Substitutions in a Nanobody Designed Against GreA

The starting design is a 118-residue nanobody that lays its three CDR loops and part of its framework against transcription elongation factor GreA from Candidatus Uhrbacteria. All structures and binding outcomes here come from computer prediction, and none has been measured.

Target, possibly one domain of the protein: MARLTSELERLEKIERAAAAAEVRRAGEMGDFSENAGYQAAKAHLRRVNARILSLQERLKTAIPIPSGASDGTVHIGSVVEVEIAGRVTTYEILGSQESDPSRGRISYLSPLGAALMGRATGEEIIAPSGAARIVSVR

Starting nanobody: QVQLQESGGGLVQAGGSLRLSCAASGTLSRYEWAGWYRQAPGKEREFVATIIGSSSTNYADSVKGRFTISRDNAKNTVYLQMNSLKPEDTAVYYCAVARDFLSEDIYWGQGTQVTVSS

Predicted structure:
């Protein structure tokens, strides 16, 4: 969530503005249809606008889904803090098979994702390899 | 590398029961985490049940109270007892194991079809 919002803000305030200014500068220099710099600037602006639209659609999908909030239990889309061996790690539970554990994103189909599903703050997962305690669910 | 073979699927009437078995090659006790998943045609694969060690279980809401996961390390087998079956339980059921609940490496079976007629 915060990562997508930050990337969207950067694209809208910095990259789109710069690309639009370049289109204006290139257009002021001559014939629009034959100016290679003008065409390149327009292509860049189109790509930036497409990235913005893609991120906006992803944010709309993410924003309407409350992260675990309605009953305080882990669901797809939840952000869960988990304590393992005294260290707290934050995980986002993804609704796809993709995981990026180095960024705290785990699939609902992963062993940890599946073990967390439906559990609430204060619950522990007890395993021979150690215990995991749910510190918070958002 | 562990290999998993599911069995026990088939056709059953609504309200009926089936017991799925998942035979593991090698030593199942080396795999702390085991689970069952299912996939109906045209749908995403769905978590059904997990067991960690011998007794720490978790279930999807849609199967709680009806399904029970268990394992028998001496027989190298993971089980899924399915009671009070409904047509919406129709799917291919997949067994899975991992070294522990933090592992990213999951070993999957090939699946067994369960069909629940109304």
């Amino acid at each position: 969530m915060a990562r997508l919002t930050s990337e969207l803000e950067r694209l809208e305030k910095i990259e789109r503005a710069a690309a639009a200014a370049e289109v204006r500068r290139a257009g002021e220099m001559g014939d629009f249809s034959e100016n290679a710099g003008y065409q390149a600037a327009k292509a860049h602006l189109r790509r930036v606008n497409a990235r913005i639209l893609s991120l906006q659609e992803r944010l709309k999908t993410a924003i309407p889904i409350p992260s675990g909030a309605s009953d305080g239990t882990v669901h797809i889309g939840s952000v869960v803090e988990v304590e393992i061996a005294g260290r707290v790690t934050t995980y986002e539970i993804l609704g796809s098979q993709e995981s990026d554990p180095s960024r705290g994103r785990i699939s609902y189909l992963s062993p940890l994702g599946a073990a967390l599903m439906g559990r609430a703050t204060g619950e522990e997962i007890i395993a021979p390899s150690g215990a995991a305690r749910i510190v918070s669910v958002r | 590398q562990v290999q998993l073979q599911e069995s026990g699927g088939g056709l059953v009437q609504a309200g009926g029961s089936l017991r799925l078995s998942c035979a593991a090659s090698g030593t199942l006790s080396r795999y702390e985490w085991a689970g069952w998943y299912r996939q109906a045609p045209g749908k995403e694969r769905e978590f059904v049940a997990t067991i960690i060690g011998s007794s720490s279980t978790n279930y999807a809401d849609s199967v709680k109270g009806r399904f029970t996961i268990s394992r028998d390390n001496a027989k190298n087998t993971v089980y899924l007892q399915m009671n009070s079956l409904k047509p919406e339980d129709t799917a291919v059921y997949y067994c899975a194991v991992a070294r522990d609940f933090l592992s990213e490496d999951i070993y999957w079976g090939q699946g067994t079809q369960v069909t629940v007629s109304s």

Numbering runs sequentially along each chain, following no antibody scheme. Residues belong to the binder unless introduced as the target's.

In CDR1, E32 hydrogen-bonds to target S129 and W33 rests on target P111. In CDR2, I52 meets target A127, while N58 hydrogen-bonds to the backbone of target A114, A115 and M117. CDR3 sets F101 and L102 against target L112, and framework residues Y37 and F47 cover target L109 and A114. Each variant is built from, and compared with, the incumbent, the best design so far.

Q: Is L102->A expected to raise or lower affinity?

A: It is expected to lower it. Leucine lies against target I84 and L112, whereas alanine keeps no steady contact, probably because it is too short to reach this hydrophobic pair.

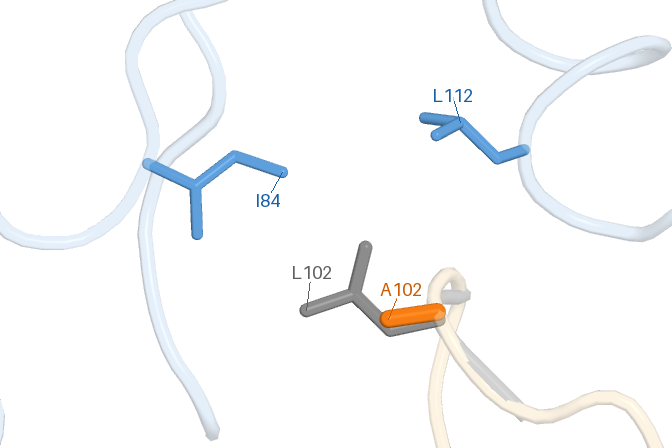
L102->A beside target I84 and L112, with the old side chain gray, the new one orange and target residues blue. Dashes in these pictures mark polar contacts in a single prediction; some don't hold up in repeat predictions, and the text doesn't count them.

Q: Do F101->Y and L102->I hurt predicted binding?

A: Yes, severely. The original pair covers target I84, L112, A127 and A132, but the variant cannot be placed with confidence. The added hydroxyl or the altered branching may suit this nonpolar patch poorly.

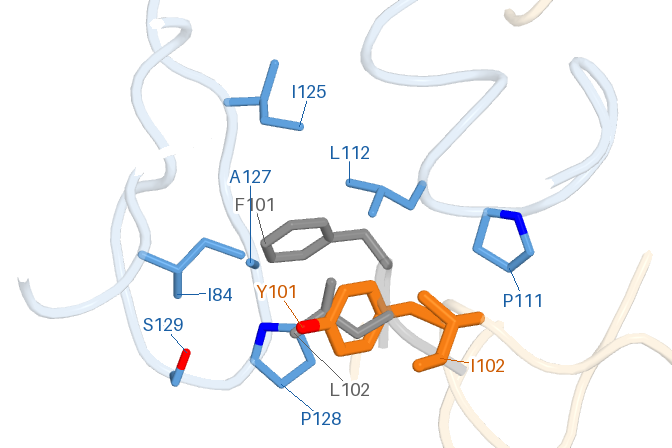
F101->Y and L102->I near target I84, L112 and A127.

Q: Is modelled binding impaired by G53->T with E104->A?

A: Yes, it is impaired. In CDR2, threonine rests on target P128, which glycine only grazes, and D100 gains contact with target S129. In CDR3, alanine loses glutamate's contact with target P101. That loss may outweigh the gains, though neither substitution is tested alone.

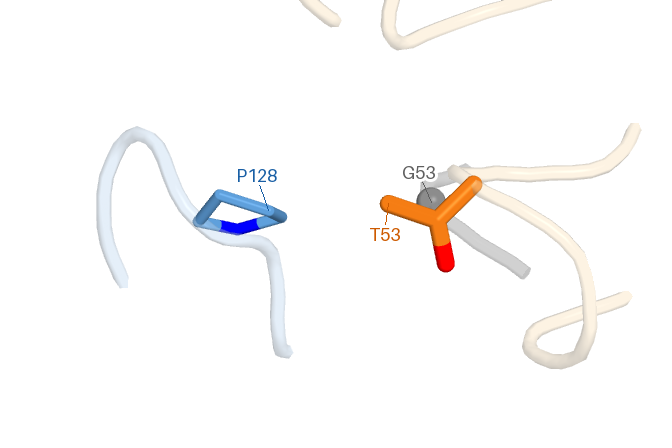
G53->T beside target P128.

Q: Is E32->R expected to strengthen or weaken binding?

A: It is expected to do neither. Arginine gives up the hydrogen bonds to target S129 and merely brushes target I126, while I52 and F101 trade target A127 for target I126. Those bonds appear dispensable, but the starting design remains the incumbent.

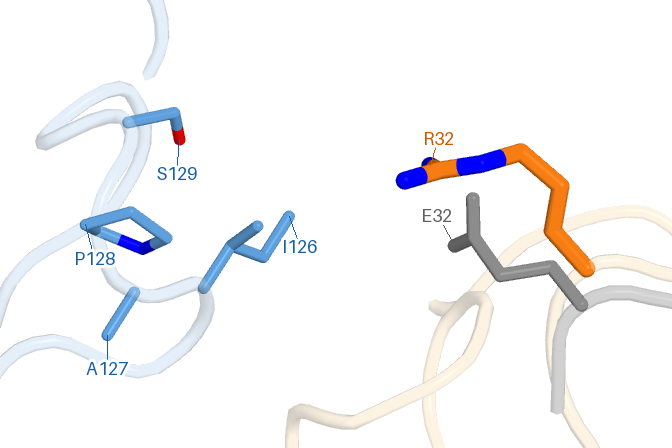
E32->R near target I126, P128 and S129.

Q: Does I52->F hurt computed binding?

A: Yes, it does. Isoleucine meets target A127, and phenylalanine adds target P111, A115 and I125, while W33 loses its hydrogen bond to the backbone of target P111. The ring touches more of the surface but may crowd its neighbors.

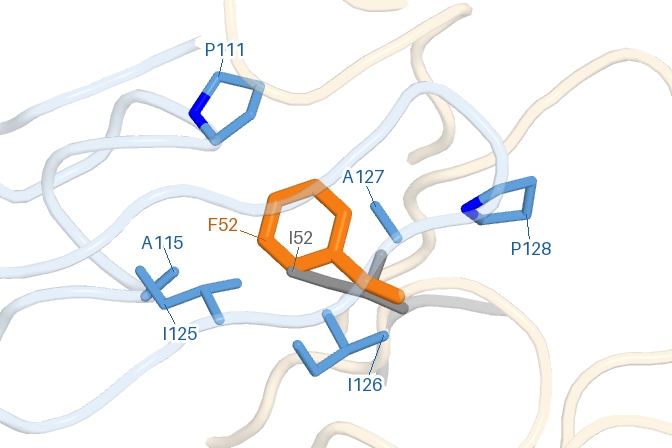
I52->F among target P111, A115, I125 and A127.

Q: Is predicted binding impaired by N58->S with S103->D?

A: Yes, greatly. Serine keeps the bond to the backbone of target M117 and touches target R119, but loses asparagine's bonds to target A114 and A115. Position 103 in CDR3 only skims target P111 either way. The lost bonds are a plausible cause, although the new charge could also contribute.

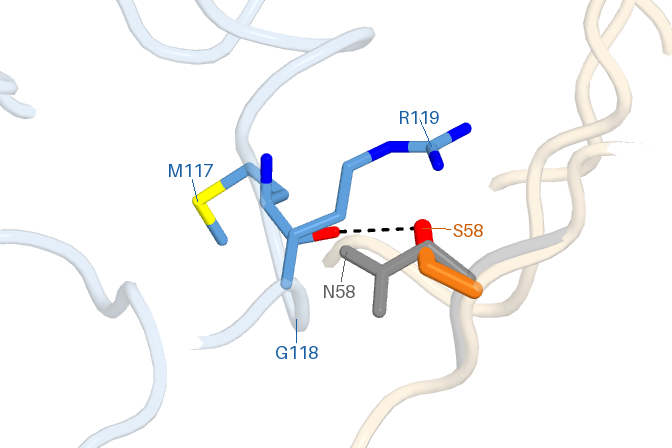
N58->S near target M117, G118 and R119, with the old binder laid onto the new pose.

Q: Is W33->L expected to enhance or reduce affinity?

A: It is expected to reduce it sharply. Tryptophan both covers target P111 and hydrogen-bonds to its backbone, and with leucine no reliable arrangement emerges. Aromatic rings stack well on proline, so the broad indole may anchor the binder.

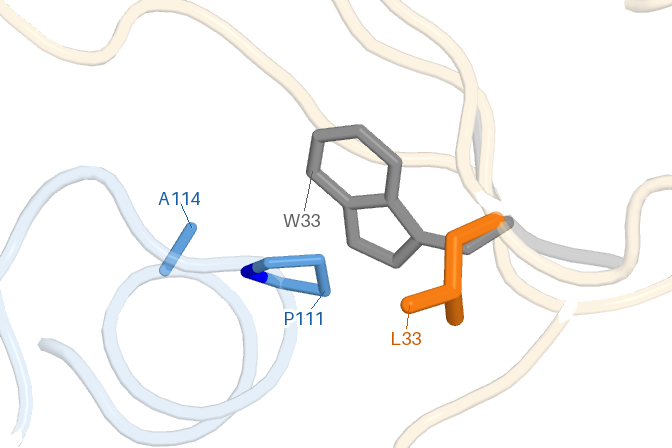
W33->L near target P111 and A114, with the variant laid onto the earlier pose.

Q: Do I52->A and F101->I hurt modelled binding?

A: No, it is essentially unchanged, and the incumbent stays. A52 now only brushes target A127. I101 keeps the backbone hydrogen bond and packing with target L112, exchanging target A127 and A132 for target A115 and I125, while S56 picks up target I126. Hydrophobic repacking seems to compensate for the smaller side chains.

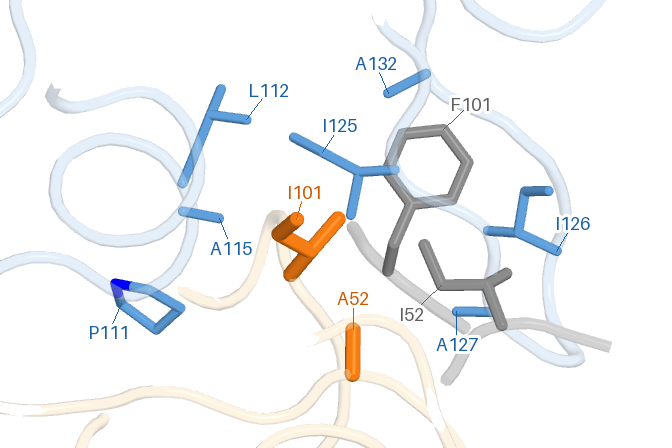
I52->A and F101->I among target L112, A115, I125 and A127.

Q: Is computed binding impaired by E32->R with I52->L?

A: Yes, it suffers. Arginine again drops the bonds to target S129, and leucine spreads from target A127 onto target P128. Despite gains at N58 and F101, hydrogen bonds from W33, T57 and N58 to target P111, R119 and A114, respectively, disappear. Since E32->R alone is neutral, leucine or the combination is the likely cause.

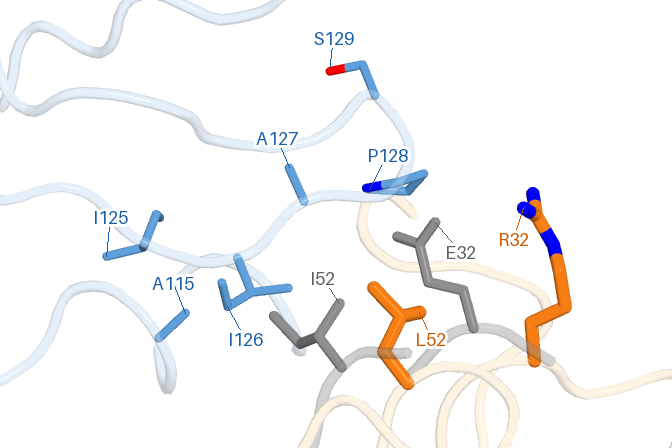
E32->R and I52->L near target A127, P128 and S129.

Q: Is I106->Y expected to raise or lower affinity?

A: Neither is expected, and it is not kept. In CDR3, isoleucine touches target P111, and tyrosine extends to target L109 and S110 as well. The contacts do not explain why this brings no benefit.

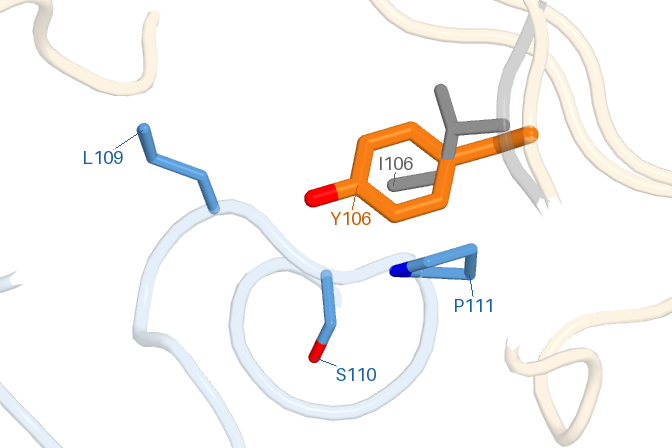
I106->Y beside target L109, S110 and P111, with the old binder laid onto the new pose.

Q: Do L102->F and E104->D hurt predicted binding?

A: No, they help, and this variant becomes the incumbent. Phenylalanine meets target I84 and L112 as leucine does, perhaps covering them more fully. The shorter aspartate keeps target P101 and adds a hydrogen bond to target S99.

The binder also shifts. E44 bonds to target Y108, I52 reaches target P128, N58 now bonds to the backbone of target I126, and K64 nears the similarly charged target R119. E32 and W33 lose their hydrogen bonds, though W33 still rests on target P111.

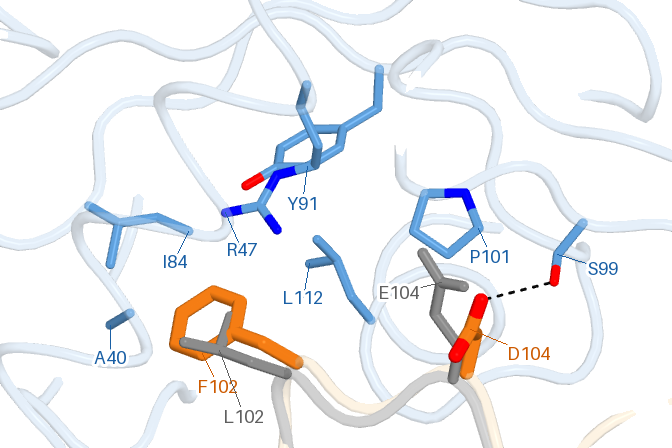
L102->F and E104->D near target I84, S99, P101 and L112, with the old binder laid onto the new pose.

Q: Is modelled binding impaired by W33->L with F101->I?

A: Yes, drastically. Both original rings touch target P111, and without them the binder has no dependable placement. W33->L is the stronger suspect, since on the starting design it does the same alone, whereas F101->I is tolerated alongside I52->A.

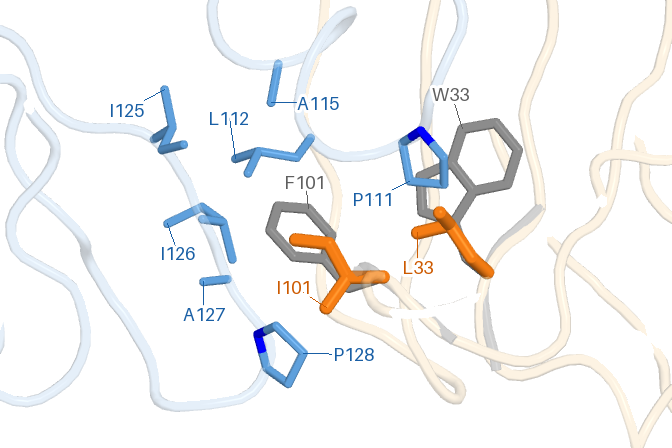
W33->L and F101->I near target P111, L112 and A127, with the variant laid onto the earlier pose.

Q: Is F101->P expected to strengthen or weaken binding?

A: It is expected to weaken it greatly. Phenylalanine spans target P111, L112, A115, A127 and P128. Proline makes a backbone hydrogen bond with target L112 but lies against only target A127. The pose shifts and the E32 and W33 hydrogen bonds return, apparently a poor exchange for the hydrophobic coverage.

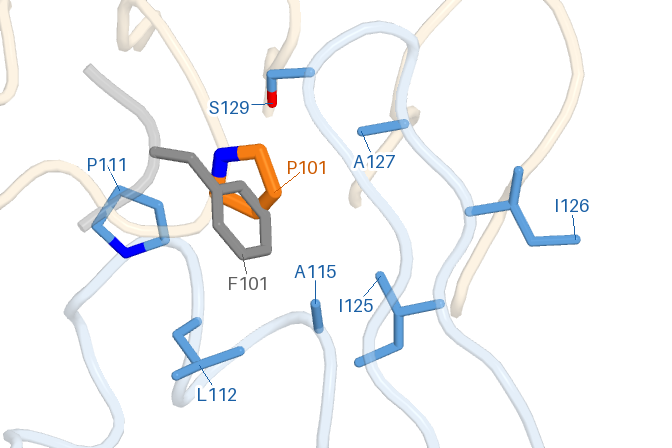
F101->P among target P111, L112, A115 and A127.

Q: Do I52->V and N58->I hurt computed binding?

A: Yes, badly. Valine keeps target P128 but loses target A127, isoleucine forfeits the bond to the backbone of target I126, and the binder moves. Either loss could matter.

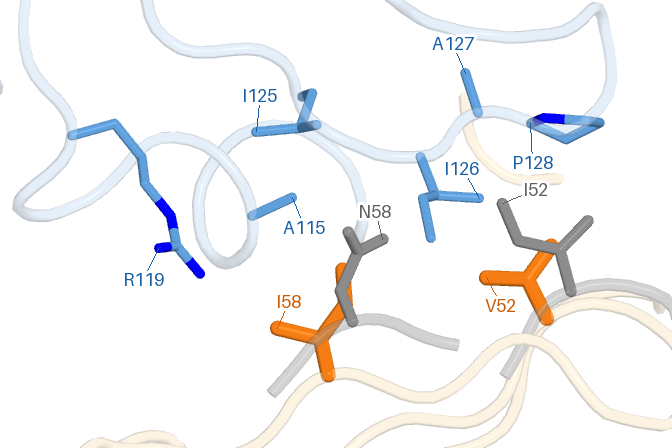
I52->V and N58->I near target I126, A127 and P128.

Q: Is predicted binding impaired by F102->L?

A: Yes, it is impaired. Leucine still touches target I84 and L112, but the pose shifts, restoring the E32 and W33 bonds while E44 loses target Y108 and I52 loses target P128. Because D104 stays, this reversal shows that phenylalanine itself contributes, possibly by favoring the newer pose.

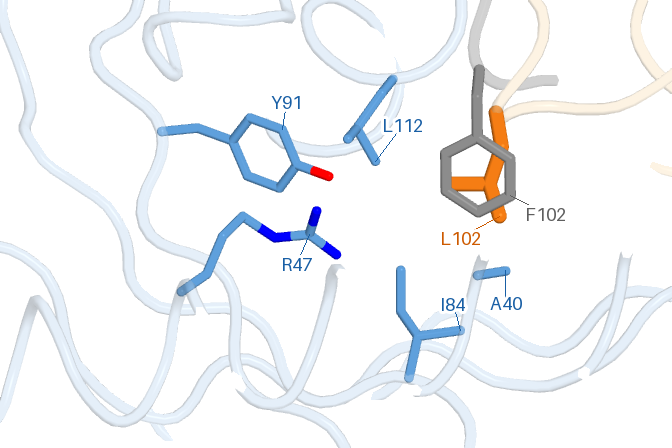
F102->L near target I84, Y91 and L112.

Q: Is N58->V expected to enhance or reduce affinity?

A: It is expected to reduce it steeply. Valine still leans on target I126, but its side chain cannot hydrogen-bond to that backbone, and I52 slips off target A127. Together with the serine and isoleucine variants, this suggests that both the reach and the polarity of asparagine matter.

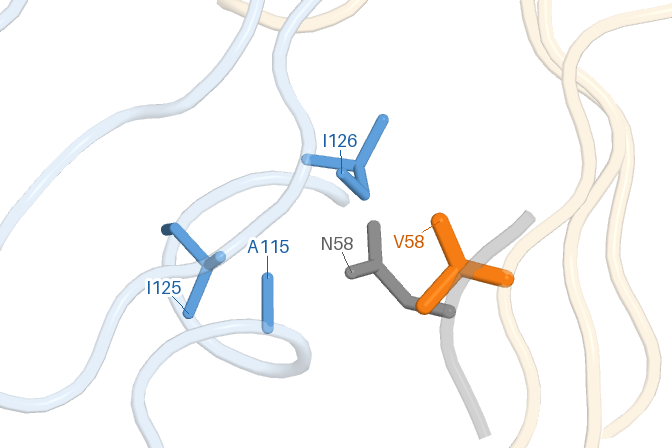
N58->V beside target A115, I125 and I126.

Q: Does S56->K hurt modelled binding?

A: No, it helps, and the substitution is kept. In CDR2, serine hardly reaches target I126, whereas lysine lies along target I126 and P128 and hydrogen-bonds to the latter's backbone. Its long hydrocarbon stem and amino tip plausibly suit nonpolar side chains beside an available carbonyl.

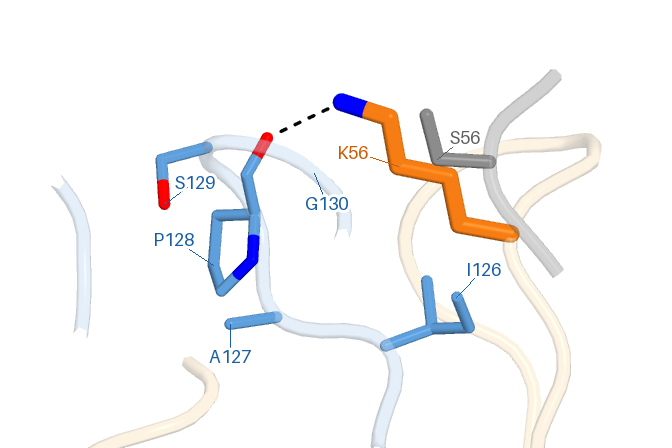
S56->K beside target I126, A127 and P128.

The best design overall carries S56->K, L102->F and E104->D. It has a confidently modelled interface and is predicted to bind far better than the start.

Final nanobody: QVQLQESGGGLVQAGGSLRLSCAASGTLSRYEWAGWYRQAPGKEREFVATIIGSSKTNYADSVKGRFTISRDNAKNTVYLQMNSLKPEDTAVYYCAVARDFFSDDIYWGQGTQVTVSS

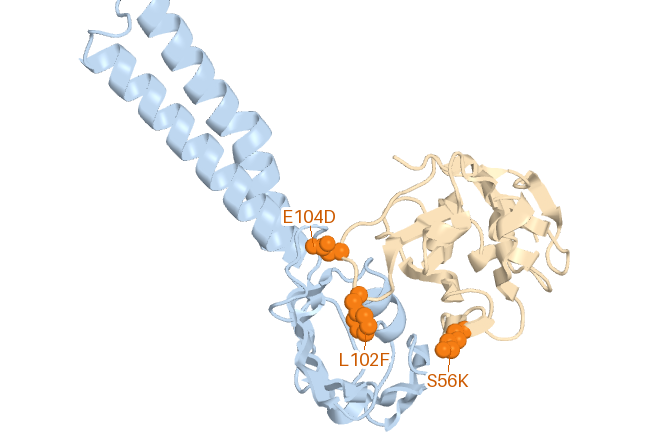
The final complex, with the target pale blue, the binder pale orange and the side chains that differ from the start as orange spheres.

The predictions favor a hydrophobic center, with tryptophan at 33 over target P111, a sizable nonpolar side chain at 101 against target L112, and phenylalanine at 102 on target I84 and L112. Along target I126 to P128, they favor isoleucine at 52, with asparagine at 58 and lysine at 56 bonding to the backbone. Aspartate at 104 fits near target S99 and P101, though its separate benefit is unproven. Framework residues complete the interface, including Y37 on target L109 and D61 in a salt bridge with target R119.

Positions 32 and 106 each tolerate the replacement tried. The predictions argue against leucine at 33, phenylalanine at 52, losing the amide at 58, proline at 101 and a smaller side chain at 102.